# Reading a minibinder's interface with AbiV

A tryptophan on a strand marks the binding site of the target, an AbiV family abortive infection protein from Gammaproteobacteria. The binder is a helical miniprotein of 90 residues. Every structure and binding effect described here is computed, not measured.

Target sequence: MNKLEIAPNMLYRAAKSYIEAQDDFDYIQAILLAGSAMYICEPLLEEQGLPTQARERADRIIKLREACVKMDNNKLKITWDAKLFTERNKEHIRCVSRVEDRKVYNALKHSGIFGFDKKTRTRYTKKKASDDLEMIDILGENLDFRTAAEDIIIDAIQDYKNLDFNGKFKPYNLGIEIRRVLDCIYLEDAF

Starting binder: SLRAAIRGIQDEARRLLRDEAGELSDNTKEVLRLILALVPPLIREYGFRKFIRVLMDEVDDDNDDEDRRRRLQVLGALEYLAAKGIERAQ

The predicted pose of the binder on its target:
């Protein structure tokens, strides 16, 4: 059994759990399955020199923030200032984007938030596990597990589809039901 | 509502690229394409809130005033697109 077979099977089950959801725990299952498939794909994309959806999003946000957007007589006027951000600034934006993309998945995987102080080379606690129990702090008042699940499923599908299977990775013969999930624009149309 | 704003942004950006492409600069078309790539293709409120949080996150203090001005300008463009898209749908 190969991880390139496992990932799309996990994405199929995530999508099915999302579409057939009876309660928030079905959405939570979808998030965990899609997030796990995403973490299979991410290091493979990195080895291939290809971006994840999170990286592409961050780079697009960087370019958008470099735009000088003005309104002139109800029309948009745009110029670019490519020198606005240092490489350190860009890496910060990429880091924030990556953290936001995984925020709900990571919150479901464990309790507590900690950081690493590079100056002292020590791990420190940003938030104790006992203070990190409430999902409202992550999702907000509506506890919108449904839209969080949809979001990560779509991003994980795109990460899998971005893999370069040419010569190094053999695409597995996937069943029609899995291929419909991978190829859909809307998850509702895959079933 | 947020869903209406998301749909409005998408609809107006698509309309401009489809119907007014000859009147738009290359830079304006590129920004509209970036916006469409960043605004989720489905009505996904969590994904849009995530995008806004990253857009509005403050980088270090060296470019703080310039970066703040540009972030506010991008928000203004998004609000403009939402308003126009909502107006045309009604």
């Amino acid at each position: 059994m190969n991880k390139l077979e496992i990932a799309p099977n996990m994405l199929y089950r995530a999508a099915k759990s999302y579409i057939e959801a009876q309660d928030d725990f079905d959405y939570i299952q979808a998030i965990l399955l899609a997030g796990s498939a995403m973490y299979i794909c991410e290091p493979l994309l990195e080895e291939q020199g290809l971006p994840t959806q999170a990286r592409e999003r961050a780079d697009r946000i960087i370019k958008l923030r470099e735009a000088c957007v003005k309104m002139d007589n109800n029309k948009l006027k745009i110029t670019w200032d490519a020198k606005l951000f240092t490489e350190r600034n860009k890496e910060h934006i990429r880091c924030v984007s990556r953290v936001e993309d995984r925020k709900v998945y990571n919150a479901l995987k464990h309790s507590g938030i900690f950081g690493f102080d590079k100056k002292t080379r020590t791990r420190y606690t940003k938030k104790k596990a006992s203070d990190d129990l409430e999902m409202i702090d992550i999702l907000g008042e509506n506890l919108d597990f449904r839209t969080a699940a949809e979001d990560i499923i779509i991003d994980a599908i795109q990460d899998y589809k971005n893999l370069d299977f040419n010569g190094k990775f053999k695409p597995y013969n996937l069943g029609i039901e899995i291929r419909r999930v991978l190829d859909c624009i809307y998850l509702e149309d895959a079933f | 509502s947020l869903r209406a704003a998301i749909r409005g942004i998408q609809d107006e950006a698509r309309r401009l690229l489809r119907d007014e492409a000859g009147e738009l600069s290359d830079n304006t078309k590129e920004v509209l394409r970036l916006i469409l790539a960043l605004v989720p293709p489905l009505i996904r409120e969590y994904g849009f809130r995530k995008f806004i949080r990253v857009l509005m996150d403050e980088v270090d203090d060296d470019n703080d005033d310039e970066d703040r001005r540009r972030r506010l300008q991008v928000l203004g463009a998004l609000e403009y697109l939402a308003a126009k898209g909502i107006e045309r749908a009604q």

Each trial edits the baseline, the best binder so far, and is compared with it.

## Trial 1: T28→D

Binder T28, in helix 2, rests against target I78. What does aspartate do here?

Result: The edit is predicted to destabilize the complex severely. No reliable binding pose emerges, so the cause is uncertain; this starting interface may depend on the threonine contact.

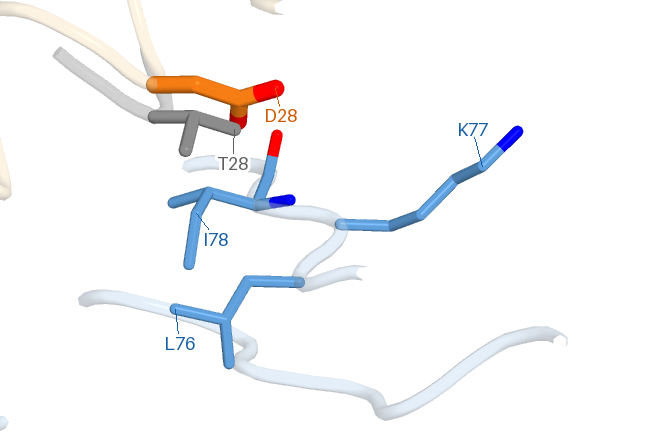
T28→D overlaid on the baseline pose near target L76, K77 and I78, with the old side chain gray, the new one orange and target residues blue. These views use one predicted model apiece and draw its polar contacts as dashes; the text goes by what most predictions agree on, which may be fewer bonds.

## Trial 2: N27→H and E30→Q

In helix 2, binder N27 hydrogen-bonds to target W80 and the I78 backbone, while binder E30 touches W80 and forms a salt bridge with target K63. How do histidine and glutamine compare?

Result: The predicted effect is strongly negative. The binder cannot be placed with confidence. Disrupted polar contacts are a plausible cause, but neither edit is tested alone.

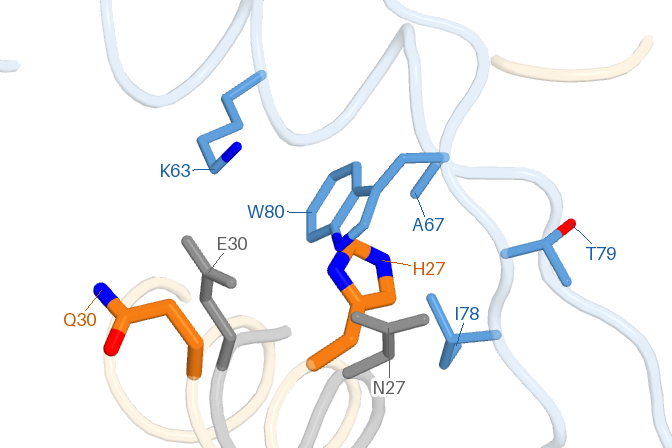
N27→H and E30→Q overlaid on the baseline pose near target K63, I78 and W80.

## Trial 3: V59→S

Binder V59, in a loop, nestles against target N89, H92 and I93. What happens with serine?

Result: This variant is predicted to bind far more weakly. Its pose is unresolved, though a small polar side chain probably cannot replace valine's hydrophobic packing.

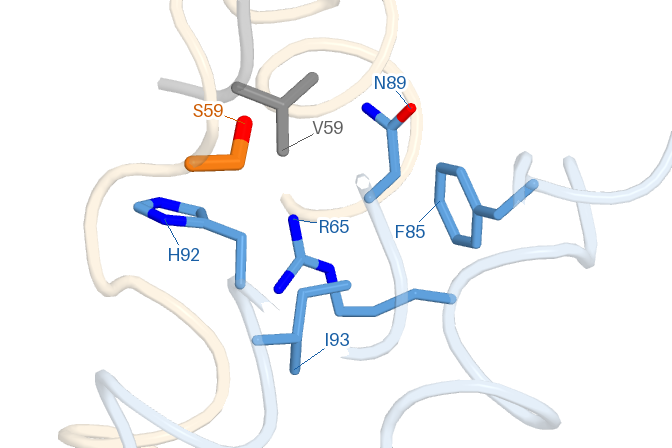
V59→S beside target N89, H92 and I93.

## Trial 4: V31→I and V54→H

Binder V31, in helix 2, touches target I78 and W80. Binder V54, in helix 3, meets target I61 and S97, and its backbone hydrogen-bonds to R65. What follows from isoleucine and histidine?

Result: The pair is expected to reduce affinity sharply. No dependable pose is found. Histidine may fit poorly in valine's space, but the edits cannot be separated.

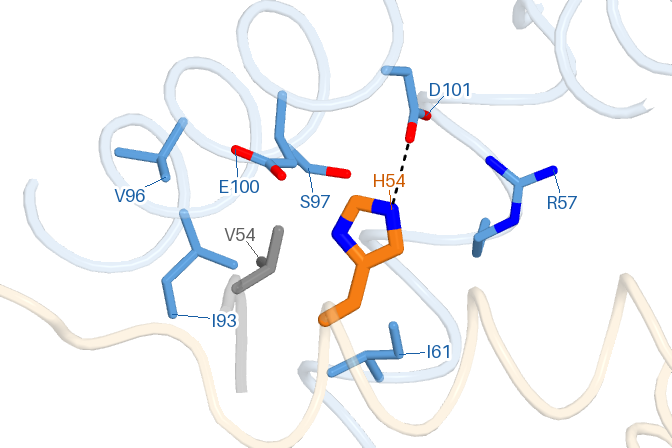
V54→H among target I61, I93 and S97.

## Trial 5: V31→F

What if binder V31, against target I78 and W80, becomes phenylalanine?

Result: The edit is predicted to improve binding greatly, and it enters the baseline. The ring keeps both contacts and reaches target L64, A67 and V69, probably filling a hydrophobic pocket that valine leaves partly empty. Binder E23 also gains a salt bridge to target K75, while binder K50 loses one to D155.

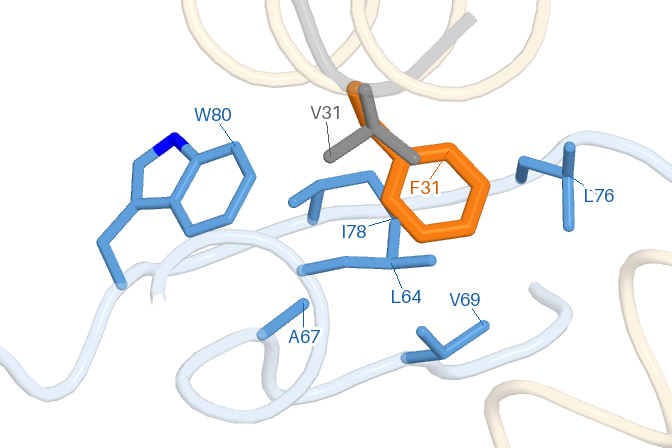
V31→F among target L64, A67, V69, I78 and W80.

## Trial 6: V54→W

Binder V54 now sits against target I61, S97 and E100. How does tryptophan fare?

Result: It is predicted to impair binding, so valine stays. Tryptophan reaches target I93 and V96 but leaves I61 and E100, and binder K50 and R53 also lose packing against E100. The bulky ring may displace its neighbours along helix 3.

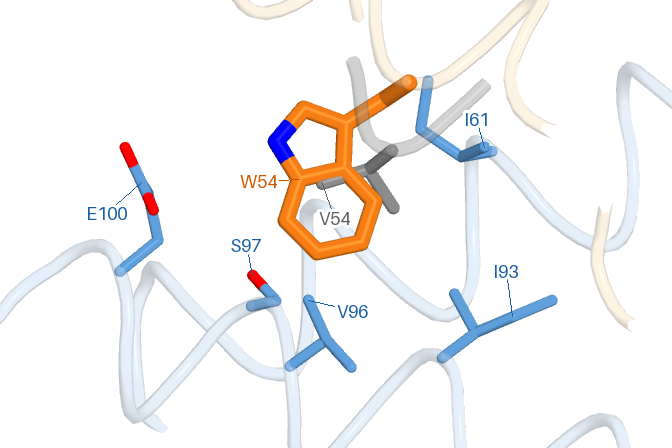
V54→W with target I61, I93, V96, S97 and E100.

## Trial 7: R71→E and Q73→F

In helix 4, binder R71 lies against target R65 despite their like charges, and binder Q73 touches target V69. What do glutamate and phenylalanine bring?

Result: Together they are predicted to destabilize the complex greatly. E71 forms a salt bridge with R65, F73 only grazes V69, and binder T28 loses its packing against target I78. Reduced packing may contribute, but the contacts do not explain so large an effect.

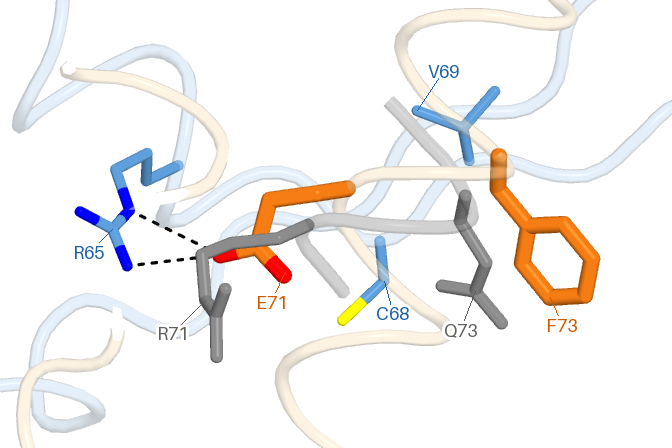
R71→E and Q73→F near target R65, C68 and V69.

## Trial 8: A77→W

Binder A77, in helix 4, scarcely reaches target V69 and L76. What does a much larger side chain do?

Result: Predicted binding is essentially unchanged, and alanine stays. Tryptophan contacts target V69, M71 and L76, but binder Q73 loses V69 and binder Y80 loses its hydrogen bond to target N74. Gains and losses may cancel.

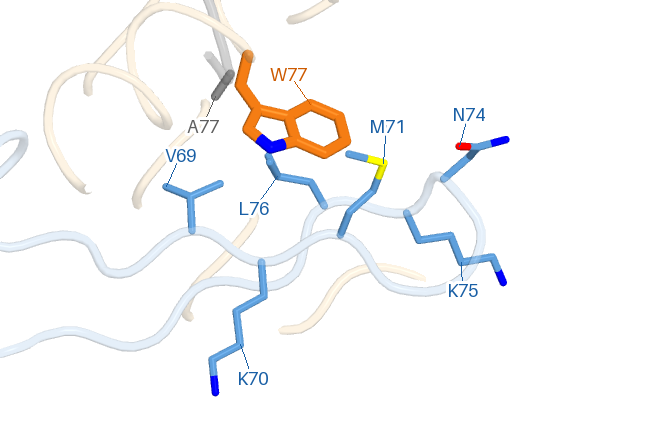
A77→W beside target V69, M71 and L76.

## Trial 9: L42→N and R44→N

In the loop before helix 3, binder L42 touches target Y186, and binder R44 touches target I154. What if both become asparagine?

Result: The variant is predicted to bind more tightly and becomes the baseline. N42 lies against target I154, I185 and Y186 and hydrogen-bonds to the I185 backbone. N44 hydrogen-bonds to target E150 and the T147 backbone. Short amides seem to suit these polar groups, though neither edit can be credited alone.

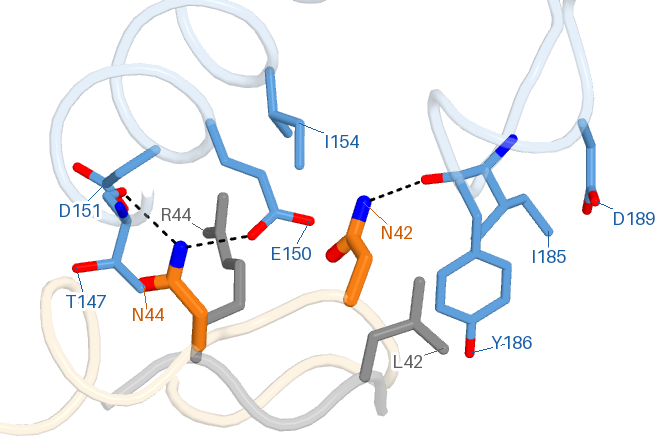
L42→N and R44→N with target T147, E150, I154, I185 and Y186.

## Trial 10: Y80→N

Binder Y80, in helix 4, leans on target M71 and hydrogen-bonds to the N74 backbone. How does asparagine compare?

Result: The predicted effect is neutral, so the baseline stands. N80 makes little contact with M71, but binder K84 now bonds to the N74 backbone, perhaps compensating.

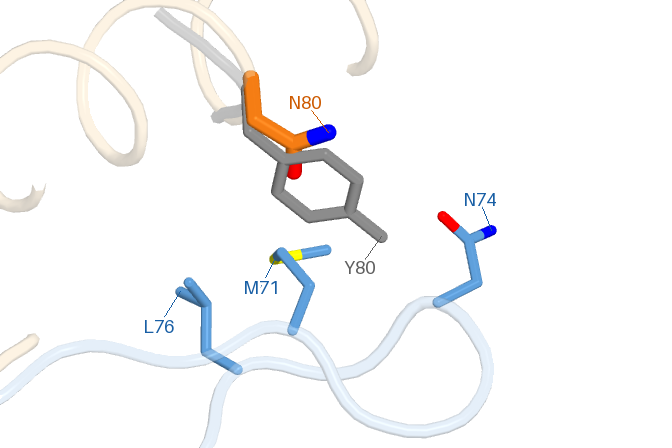
Y80→N near target M71, N74 and L76.

## Trial 11: T28→D and Y80→F

Binder T28 now hydrogen-bonds to the backbone of target L76, while binder Y80 contacts target M71 and N74. What happens with aspartate and phenylalanine?

Result: Expected affinity hardly moves, and neither edit is kept. D28 bonds to the target's I78 backbone, and F80 touches M71, N74 and L76. Aspartate was costly in trial 1, so the remodelled interface may accommodate it better, or F80 may offset it.

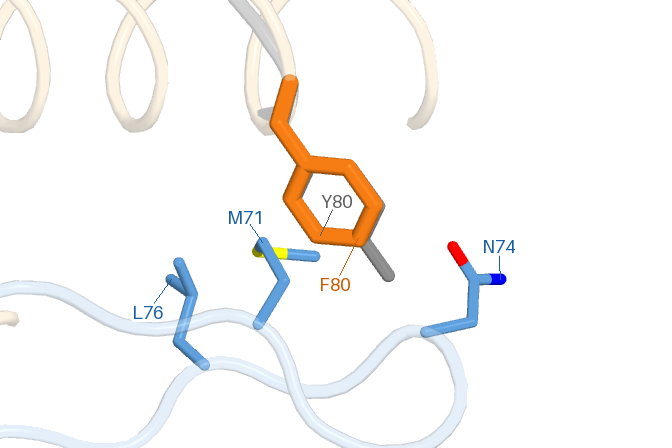
Y80→F near target M71, N74 and L76.

## Trial 12: N27→D and D57→E

Binder N27 hydrogen-bonds to target I78 and W80. The binder's loop residue D57 contacts target R65, H92 and V96 and forms a salt bridge with K118. What do aspartate and glutamate change?

Result: The variant is predicted to bind about as tightly and is not adopted. D27 keeps the W80 hydrogen bond but loses the one to I78, probably because its side chain lacks a donor. E57 gives up K118 and adds packing against H92.

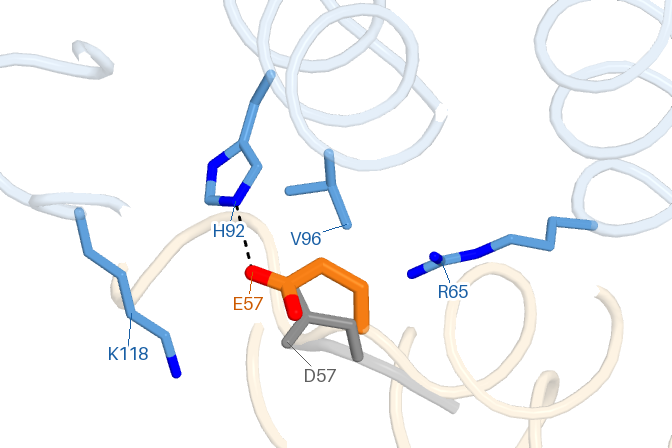
D57→E with target R65, H92, V96 and K118.

## Trial 13: K50→R

Binder K50, in helix 3, forms salt bridges with target D101, D151 and D155, close to the positive R57. How does arginine fare?

Result: Predicted stability stays level, and lysine remains. Arginine keeps those bridges and adds packing against R57, suggesting that either positive side chain serves this acidic patch.

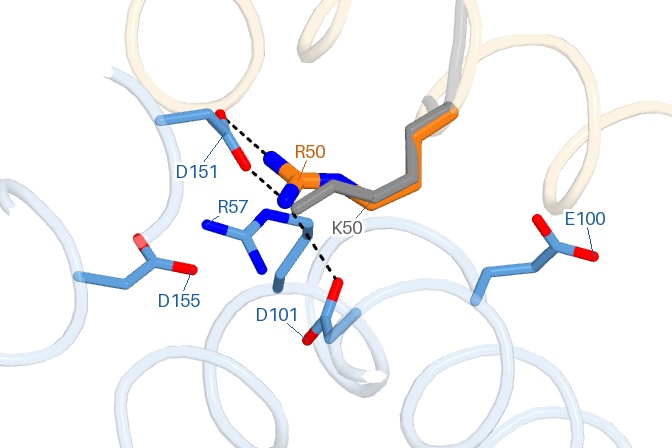
K50→R among target R57, D101, D151 and D155.

## Trial 14: N27→D and T28→E

Binder N27 hydrogen-bonds to target I78 and W80, and binder T28 to target L76. What if both turn acidic?

Result: Little change in affinity is expected, and the baseline holds. The bonds to the I78 and L76 backbones disappear, while E28 settles against target K77 and I78, possibly making up the difference.

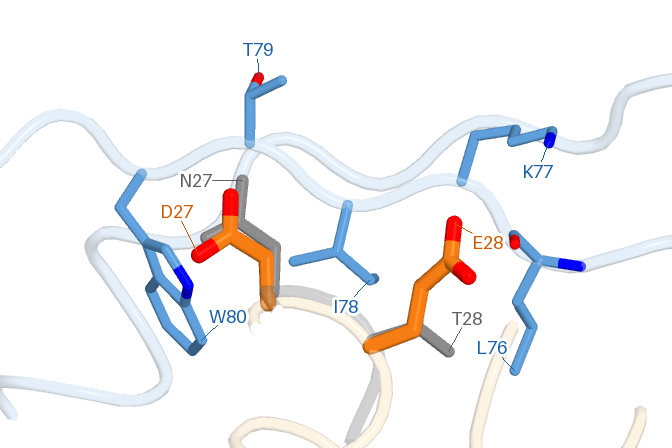
N27→D and T28→E beside target L76, K77, I78 and W80.

## Trial 15: Y80→L

What if binder Y80, touching target M71 and bonded to the N74 backbone, becomes leucine?

Result: The predicted effect is negligible, so tyrosine stays. Leucine rests on target M71 and L76 without the hydrogen bond, which appears dispensable.

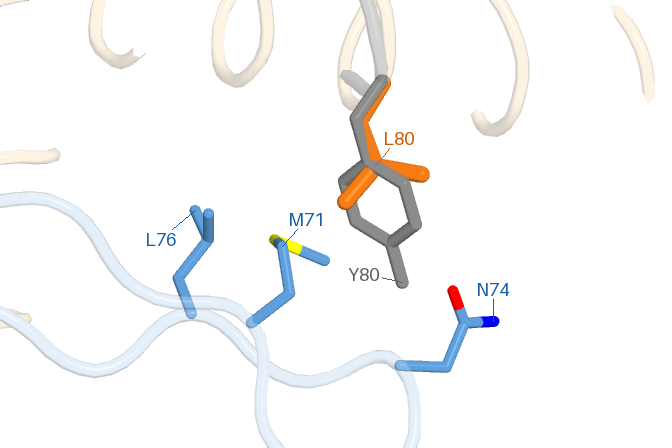
Y80→L near target M71, N74 and L76.

## What this target wants from a binder

The best design comes from trial 9 and carries V31→F, L42→N and R44→N. It is predicted to bind far more tightly than the start.

Final binder: SLRAAIRGIQDEARRLLRDEAGELSDNTKEFLRLILALVPPNINEYGFRKFIRVLMDEVDDDNDDEDRRRRLQVLGALEYLAAKGIERAQ

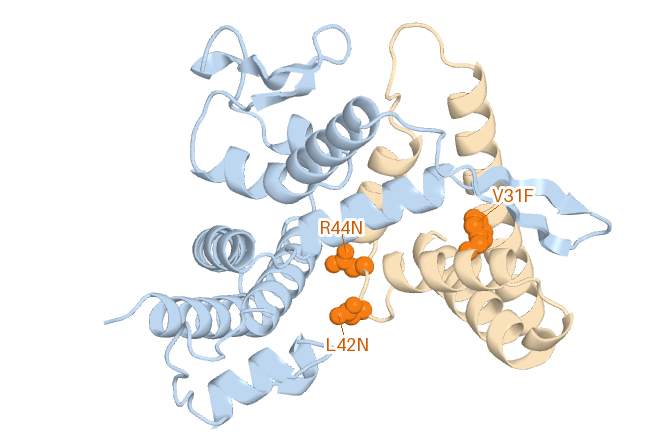
The final complex, with the target pale blue, the binder pale orange and the side chains that differ from the start as orange spheres.

Most clearly, the predictions favor phenylalanine at binder position 31, in the hydrophobic pocket between target L64 and W80. They also favor the asparagine pair at 42 and 44, which hydrogen-bonds to the target's backbone and E150. Compact, nonpolar valines suit position 54, against target I61, and position 59, against target H92 and I93. At 50, lysine and arginine serve the target's aspartate cluster about equally.

Binder position 80 tolerates varied side chains, and extra bulk at 77 brings no predicted gain. Acidic residues at 27 and 28 are tolerated in the combinations tried on the final design, although T28→D is costly in the starting one.

The predictions argue against tryptophan at 54, serine at 59, and the pairings H27 with Q30, I31 with H54, and E71 with F73. That last pair shows that a new salt bridge need not mean tighter predicted binding.